# Notebook: a three-helix minibinder against a cupin domain

The target is a cupin domain-containing protein from Pseudomonadota; cupins are small β-barrel proteins. The binder is a 64-residue minibinder built from three helices. Every structure and every outcome here is computed, not measured, so whether any of these designs really binds is unknown.

Target sequence: MHKFIALGVMAMCFCTSTVHAATKVTPLLVHDLKGIPGKEGAMLRVDYAPGESDPIHRHNASVFVYVLKGAITMQVKGQAPVTLHEGQTFFEGPDDVHLLGQNASKTEPAEFLAFFVKDKLVPFIFPVH

Starting design: MSESESLMEQIMAQLIQLFDDSDDPEKFDERLERMMEFVKQHPDEPIARAVYEFLKVIKKLRNQ

The two are predicted to dock like this:
């Protein structure tokens, strides 16, 4: 039952990487929240290679971050950046724009969990620019 | 710490159960409340405080 939904993992394992090591996203669970019609819950593992960063984005969702390994720097528009270490947490709301998401280290990998409550059948990430 | 790692594993398992157990709305509500109570028992653990806030969002949306 706790098998990976391997789309992200399959892409990392069987596809050539783009120009730089891309953020690796492994869906651990994606499932309807039947008690909240039209919504799904998700739990993703995100791996940052050393020095890796995300483009500016938004989720249109409630997103909860828990750092598993290493350290990450996160910034929501209108707030100061924060560096989160193993065991620390971060929250993004549906209206937040994610300005900065990056590995805080240029030499060590980082990993975190992202828990979502989002609309069904839409992406986890929406580009912003 | 070993206790913090074990709590993380228990929380992960319960979140998976909450999401998977979506066939019965009454069972979902019961599991949501049980999990909120469980994480409240660990107020000194950042993961437990964090998950509690996440579960409050779920509960708020559920009650709409």
């Amino acid at each position: 039952m706790h098998k990976f939904i391997a789309l992200g993992v399959m892409a990392m394992c069987f596809c050539t990487s783009t120009v730089h090591a891309a953020t690796k996203v492994t869906p651990l669970l994606v499932h309807d929240l039947k008690g909240i019609p039209g919504k799904e819950g998700a739990m993703l593992r995100v791996d940052y290679a050393p020095g890796e960063s995300d483009p500016i984005h938004r989720h249109n969702a409630s997103v909860f971050v828990y750092v598993l390994k290493g350290a990450i720097t996160m910034q929501v528009k209108g707030q100061a950046p924060v560096t989160l270490h193993e065991g620390q947490t971060f929250f993004e709301g549906p209206d937040d724009v994610h300005l900065l998401g990056q590995n805080a280290s240029k030499t060590e990998p980082a990993e975190f969990l992202a828990f979502f409550v989002k609309d069904k059948l839409v992406p986890f990430i929406f580009p912003v620019h | 710490m070993s206790e913090s790692e074990s709590l993380m594993e228990q929380i992960m398992a319960q979140l998976i159960q909450l999401f998977d157990d979506s066939d019965d709305p009454e069972k979902f509500d019961e599991r949501l409340e049980r999990m909120m109570e469980f994480v409240k028992q660990h107020p000194d653990e950042p993961i437990a405080r964090a998950v509690y806030e996440f579960l409050k969002v779920i509960k708020k949306l559920r009650n709409q």

The site is a mostly nonpolar sheet surface on the target. Its strands offer L28, L29, M43, F64, Y66, L113, F115 and V117, and a loop from L33 to I36 borders them. Polar and charged groups sit among these, notably H31, D32, K34 and K39. The binder lays helix 1 and helix 3 across the strands, while its short helix 2 comes near the loop. Each variant below is compared with the parent, meaning the best design so far.

## 1. M8I

The first replacement is on binder helix 1, where M8 rests against the target's Y66. Isoleucine is also nonpolar, but branched and less flexible.

The change is predicted to be tolerated, with affinity about level, and the parent stays as it was. I8 has no reliably modelled contact with the target. Losing the Y66 contact appears to cost little, perhaps because one greasy side chain replaces another.

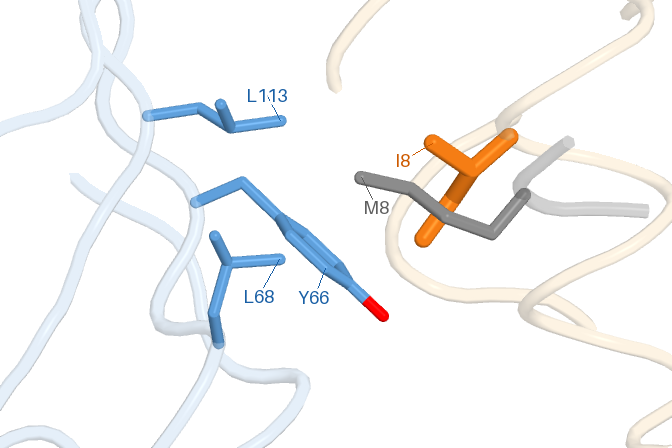
M8I, with the old side chain gray, the new one orange and the target's Y66, L68 and L113 blue. Only one of the repeated predictions is pictured each time, with dashes for its possible hydrogen bonds; the description keeps to bonds found in a majority of the models.

## 2. L61M

L61, near the end of binder helix 3, sits against the target's loop residue I36. Methionine keeps the position nonpolar with a longer, unbranched chain.

Predicted binding is essentially unchanged, and the parent is kept. M61 holds on to I36 and also reaches the target's V117. The likely reason for the even result is that nonpolar character is preserved.

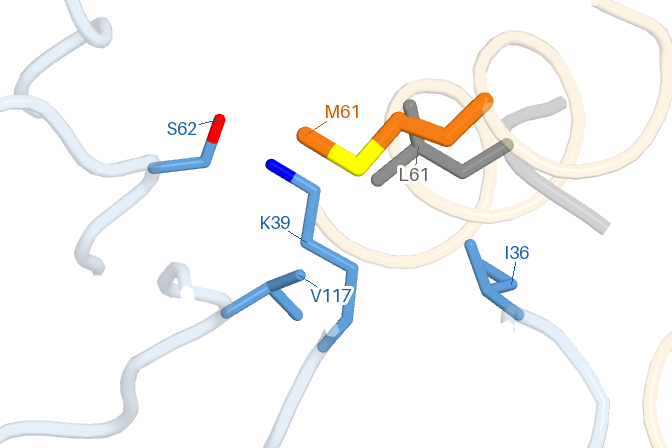
L61M beside the target's I36, K39, S62 and V117.

## 3. S22I + I47L + F54K

Three replacements arrive together. In the binder, S22 lies in the loop after helix 1 and touches the target's K34; I47 on helix 3 meets Y66; and F54, further along helix 3, covers F64, F115, F116 and V117.

This variant is expected to be a weaker binder, so the parent remains. None of the three new side chains has a dependable modelled contact. Putting a charged lysine where phenylalanine faced a nonpolar patch is a plausible cause, but the trial cannot separate the three effects.

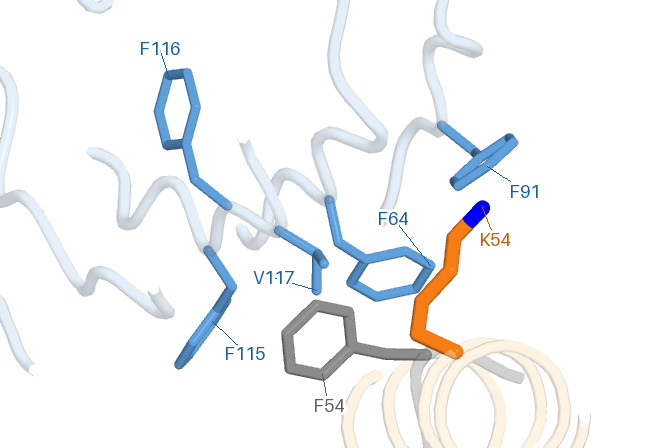
F54K, laid onto the earlier design's pose, with the target's F64, F91, F115, F116 and V117.

## 4. F54M

Here F54 is replaced alone. The parent's phenylalanine still spans the target's F64, F115, F116 and V117, and methionine offers a nonpolar but non-aromatic alternative.

The replacement is predicted to be tolerated, with no clear shift in affinity, and it is not carried forward. M54 keeps F64 and F115 but gives up F116 and V117. Its flexible, nonpolar chain probably preserves enough of the contact.

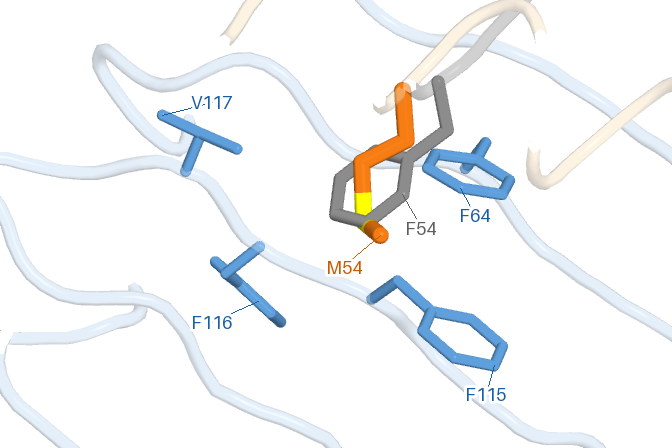
F54M against the target's F64, F115, F116 and V117.

## 5. D20V

D20 is near the end of binder helix 1, where it only grazes the target's H31. Valine removes the negative charge and puts a small nonpolar side chain in its place.

This variant is expected to enhance affinity by a large margin, and D20V becomes part of the parent. V20 itself still only grazes H31. Elsewhere, the binder's S22 gains a hydrogen bond to the backbone of the target's D32 and a contact with L33, and I47 gains F64; F19 loses L33 and F28 loses G35. These modest exchanges do not fully explain so large a gain, though shedding a charge that would rather stay in water may contribute.

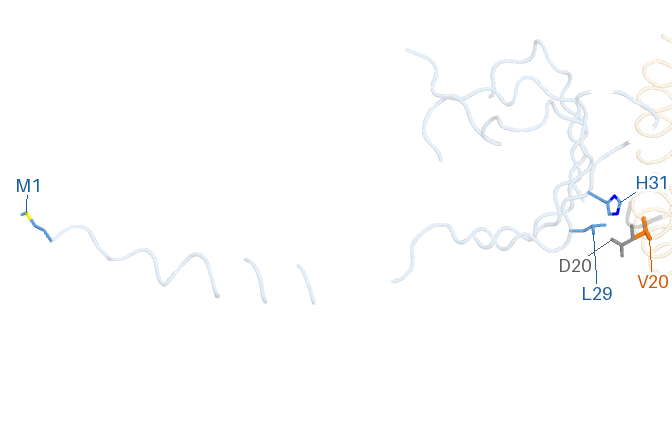
D20V near the target's M1, L29 and H31.

## 6. I58M

On binder helix 3, I58 presses against the target's V117. Methionine swaps a branched side chain for a straighter, more flexible one.

Predicted binding is weaker, and the parent keeps isoleucine. M58 still meets V117, and the binder's F28 picks up I36, but a hydrogen bond between the binder's S22 and the target's H31 disappears. The flexibility of methionine may make its contact less favorable, even though the contact survives.

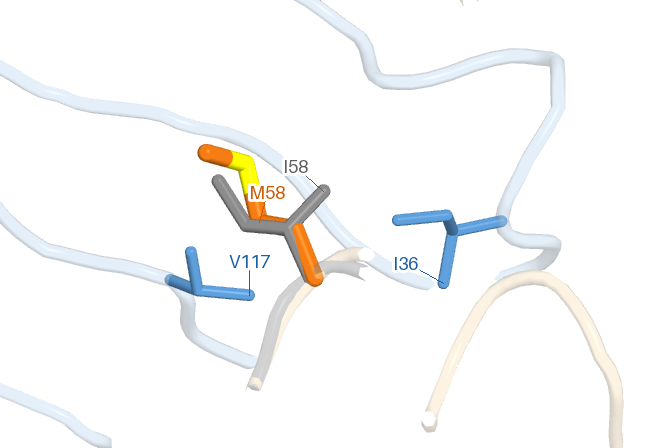
I58M beside the target's I36 and V117.

## 7. L15M + I47R + L61E

This variant alters both long faces of the binder. L15 on helix 1 meets the target's F115; I47 on helix 3 covers F64 and Y66; L61 on helix 3 lies against I36 and K39.

The combination is expected to reduce affinity, and none of it is kept. M15 retains F115. R47 moves to G87, Q88 and T89, with its backbone hydrogen-bonded to T89, while E61 merely skims I36, K39 and V117. Charged groups in two formerly nonpolar places are a reasonable suspect, though no single replacement can be blamed.

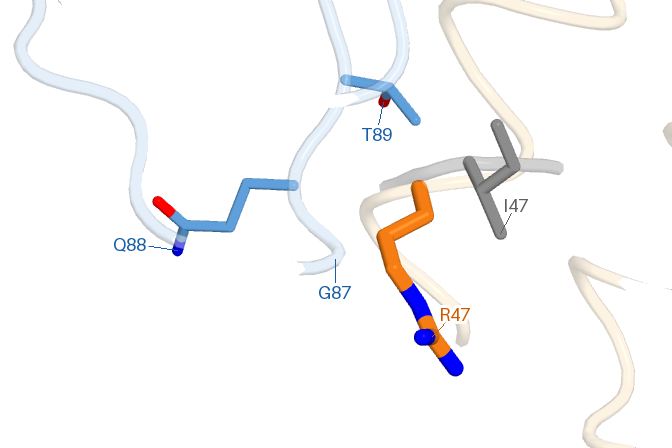
I47R, with the old binder laid onto the new pose, beside the target's G87, Q88 and T89.

## 8. I16K

I16 points from binder helix 1 toward the target's M43. Lysine is longer and carries a positive charge.

It is expected to be a weaker binder than the parent, which therefore stays. K16 turns up against L29 instead of M43. The binder's M12 takes over M43 and F19 gains H31 and L33, yet S22 loses its hydrogen bond to H31 and L61 loses K39. A charge set against nonpolar residues probably outweighs the contacts gained.

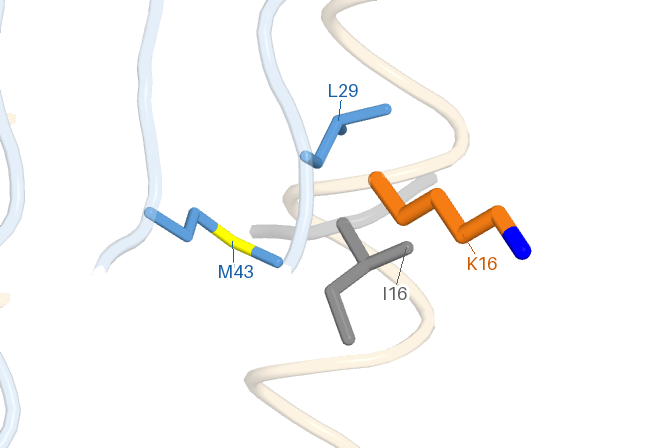
I16K near the target's L29 and M43.

## 9. S4K + M12K + A50L

S4, early in binder helix 1, has no steady contact with the target. M12, further along the same helix, touches F64 and F115, while A50 on helix 3 touches F64 and T89.

Predicted binding is stronger, and all three replacements join the parent. The whole pose shifts. K4 grazes Y66 and K12 grazes L28, while L50 now covers F64, V65, T89 and F115. Leucine's larger nonpolar surface fits that broader contact, but the gain belongs to the set, because no variant isolates any one of them.

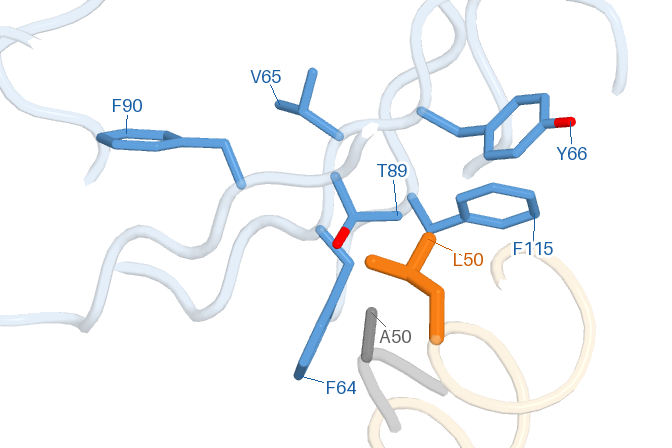
A50L among the target's F64, V65, Y66, T89, F90 and F115.

## 10. L61S

In the new parent, the binder's L61 contacts the target's I36, K39 and V117. Serine is short and polar.

The replacement is predicted to be strongly damaging, and leucine stays. S61 reaches only I36. The loss of nonpolar surface is the likely reason.

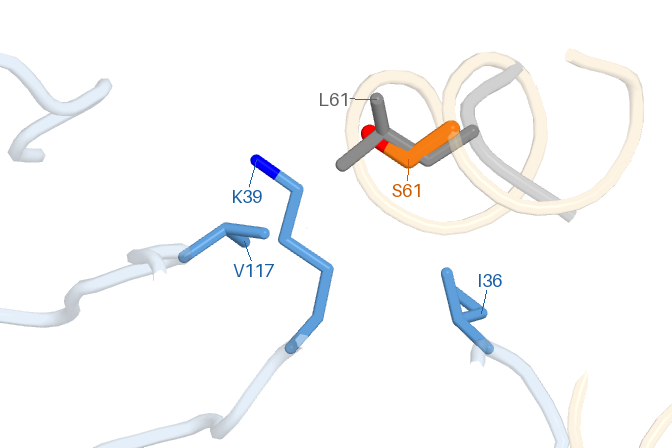
L61S facing the target's I36, K39 and V117.

## 11. I47V

The parent's I47, on binder helix 3, sits against the target's Y66 and F115. Valine has the same branched, nonpolar character but is one carbon smaller.

Affinity is expected to fall sharply, so the parent is unchanged. V47 only brushes Y66 and no longer meets F115. The shorter side chain may leave a gap, although so large a drop from so small a change is more than the contacts alone explain.

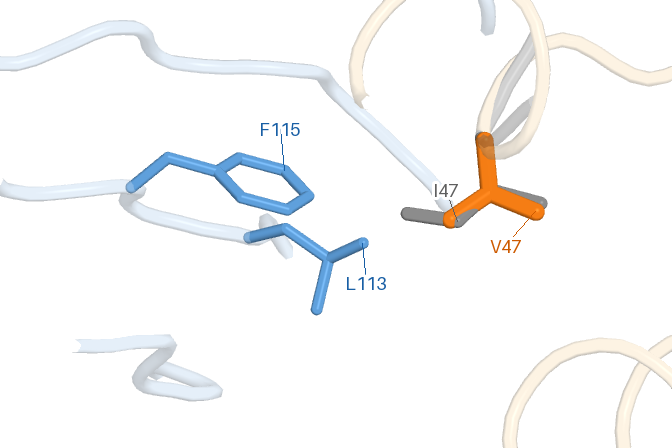
I47V, with the old binder laid onto the new pose, near the target's L113 and F115.

## 12. K12Y + F19Y + L61M

On binder helix 1, K12 lightly touches the target's L28, and F19 covers L29, L33 and G41 while its backbone hydrogen-bonds to H31. On helix 3, L61 meets I36, K39 and V117.

This is expected to be a much weaker binder, and the parent stands. Y12 actually gains contacts, with a hydrogen bond to the backbone of L28 and packing against L28 and M43, and M61 keeps all of its neighbors. Y19, however, leaves its nonpolar partners for H31, D32 and K34. Its added polar hydroxyl may suit the old pocket poorly, but the three effects remain entangled.

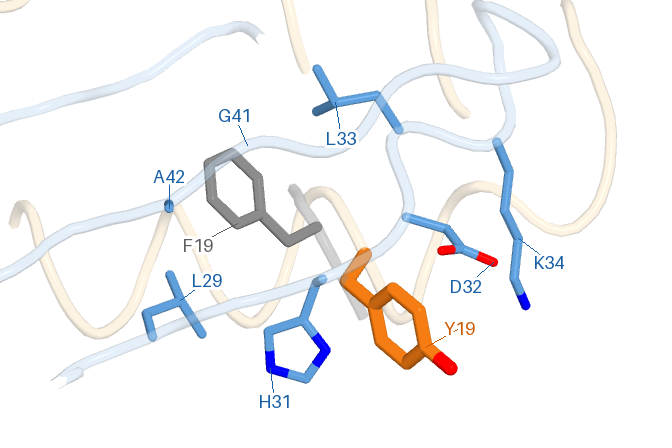
F19Y among the target's L29, H31, D32, L33, K34, G41 and A42.

## 13. F19N

Now F19 changes alone, starting from the same contacts with the target's L29, L33 and G41 and the backbone hydrogen bond to H31. Asparagine is smaller and polar.

The change is predicted to be severely damaging, and phenylalanine is retained. N19 has no contact the model places reliably. Losing a large aromatic side chain from a nonpolar area is the probable cause.

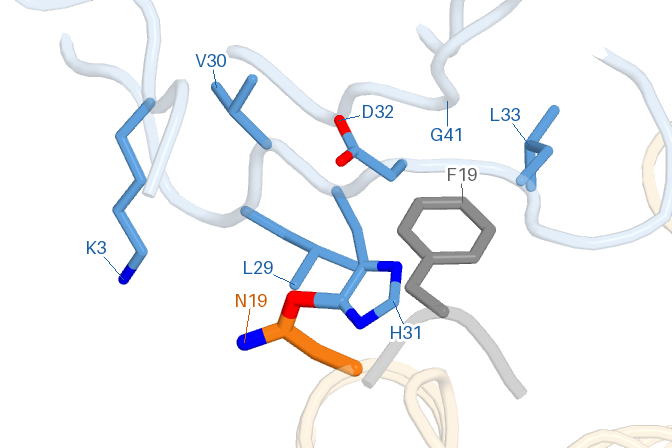
F19N near the target's K3, L29, V30, H31, D32, L33 and G41.

## 14. F28H + L50E + V51N

F28 is on binder helix 2, against the target's G35. On helix 3, L50 covers F64, V65, T89 and F115, and its neighbor V51 also meets F115.

Predicted binding is far weaker, and the parent keeps all three original residues. No replacement has a trustworthy modelled contact. All three are more polar than what they replace, which suits the nonpolar strands badly, but their separate shares are unknown.

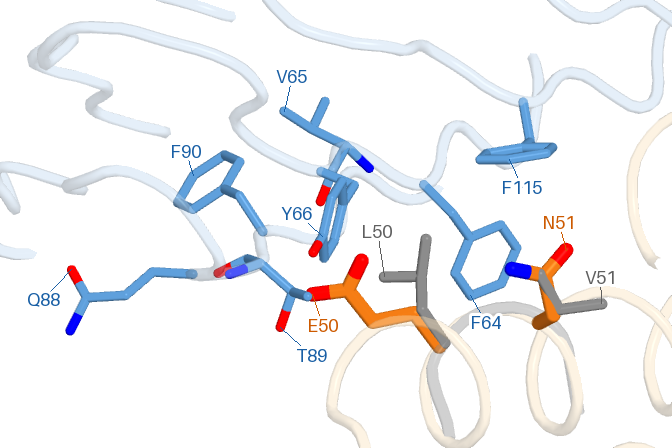
L50E and V51N, laid onto the earlier design's pose, with the target's F64, V65, Y66, Q88, T89, F90 and F115.

## 15. M8I

The replacement from section 1 returns in a changed setting. In the current parent, the binder's M8 touches the target's Y66 and L113.

This time it is expected to enhance affinity, and M8I enters the parent. I8 makes only light contact with M43, Y66, L68 and L113, while the binder's L50 gains Y66. The branched side chain may fit better in the shifted pose, so the value of this replacement seems to depend on its surroundings.

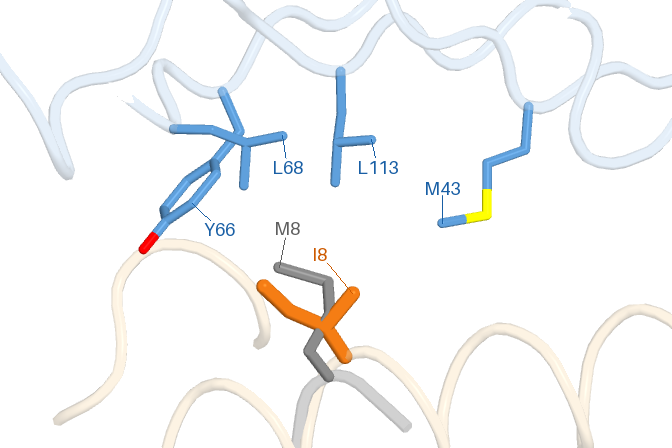
M8I beside the target's M43, Y66, L68 and L113.

## 16. K12V

K12, on binder helix 1, now lies along the target's M43. Valine is nonpolar, but much shorter and uncharged.

It is expected to reduce affinity greatly, and lysine remains. V12 has no well-supported contact. Lysine's long carbon chain can touch M43 while its charge stays near water; valine is probably too short to replace it.

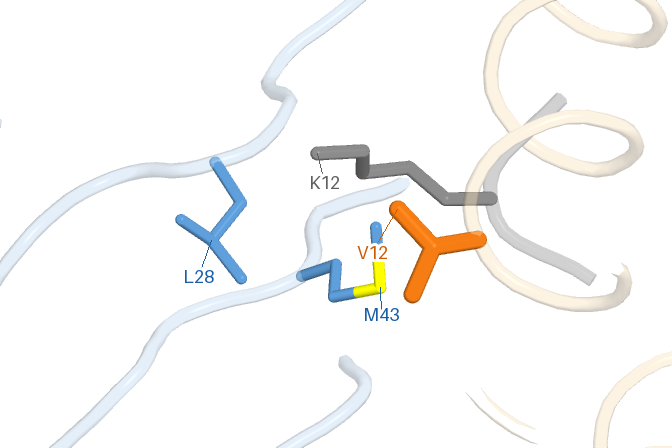
K12V near the target's L28 and M43.

## 17. Q10E

Q10 is on binder helix 1 but has no steady contact with the target. Glutamate is similar in size and adds a negative charge.

Predicted binding is nearly identical, and the parent is not changed. E10 has no steady contact either, which fits the flat result.

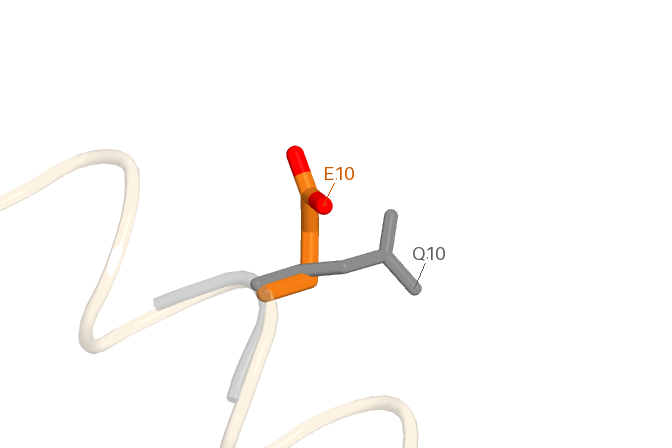
Q10E, with no target residue close enough to be drawn.

## 18. E53D + F54V + V57A

Three neighbors on binder helix 3 shrink together. E53 touches the target's F64, F54 covers F64, F115, F116 and V117, and V57 meets S62 and F64.

The set is predicted to be heavily damaging, and the parent is kept. None of the shorter side chains has a secure modelled contact. Lost reach and nonpolar surface probably matter, though the trial does not say which position matters most.

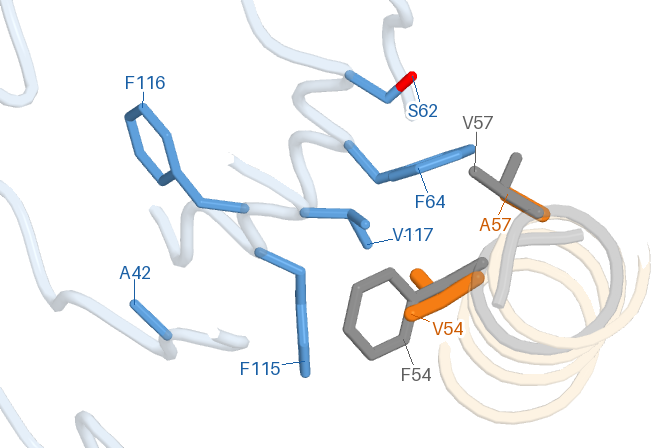
F54V and V57A near the target's A42, S62, F64, F115, F116 and V117.

## 19. E3M

E3, near the start of binder helix 1, has no steady contact with the target. Methionine swaps its charge for a nonpolar chain.

Affinity is expected to hold steady, and the replacement is not adopted. M3 also lacks a steady contact. The binder's I8 gains L113 and K12 gains L28, but these additions bring no clear predicted benefit.

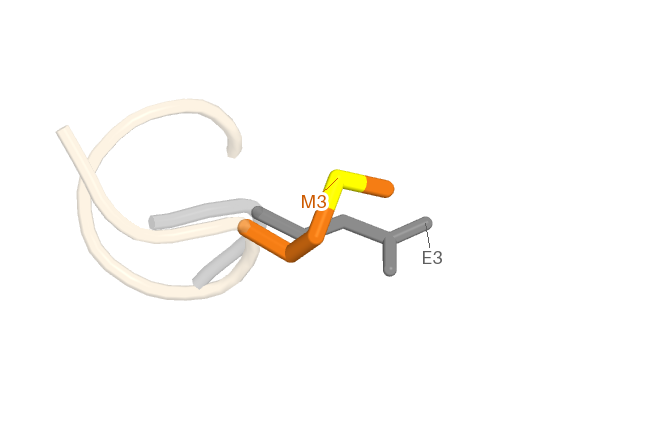
E3M, with no target residue close enough to be drawn.

## The best design and what this target wants

The best design is the parent from section 15, carrying M8I, D20V, S4K, M12K and A50L. It is expected to be a far stronger binder than the starting design.

Final design: MSEKESLIEQIKAQLIQLFVDSDDPEKFDERLERMMEFVKQHPDEPIARLVYEFLKVIKKLRNQ

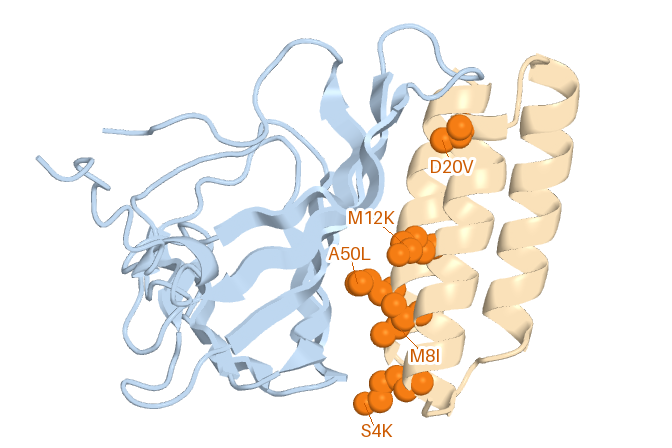
The whole final complex, with the target pale blue, the binder pale orange and the side chains that differ from the start shown as orange spheres.

The predictions favor a binder that covers the target's nonpolar strands with well-sized nonpolar side chains. On helix 3, I47 faces Y66 and F115, and even valine is predicted to be too small there. L50 spreads over F64, V65, Y66, T89 and F115; leucine arrived in a helpful set and glutamate in a harmful one, so its own share is uncertain. F54 covers F64, F115, F116 and V117. Methionine was tolerated there in the starting design, while lysine and valine appeared only in weaker combinations.

At the far end of helix 3, I58 is favored over methionine against V117. L61 needs nonpolar reach toward I36 and V117: serine is predicted to be very costly, while methionine alone was neutral in the starting design.

On helix 1, F19 calls for a large aromatic side chain beside L29, L33 and G41. Asparagine fails badly in the predictions, and tyrosine was tried only in a poor combination. I16 should stay nonpolar near L29. K12 is the useful exception, a long side chain lying along M43 that valine cannot replace. At position 20, valine is strongly favored over aspartate, though the contacts only partly show why. Position 8 accepts isoleucine, with a benefit that depends on the surrounding pose.

What the predictions advise against is placing charged or small polar groups over the nonpolar strands, or trimming side chains that fill the contact. Changes at positions 3 and 10, away from the target, are expected to matter little.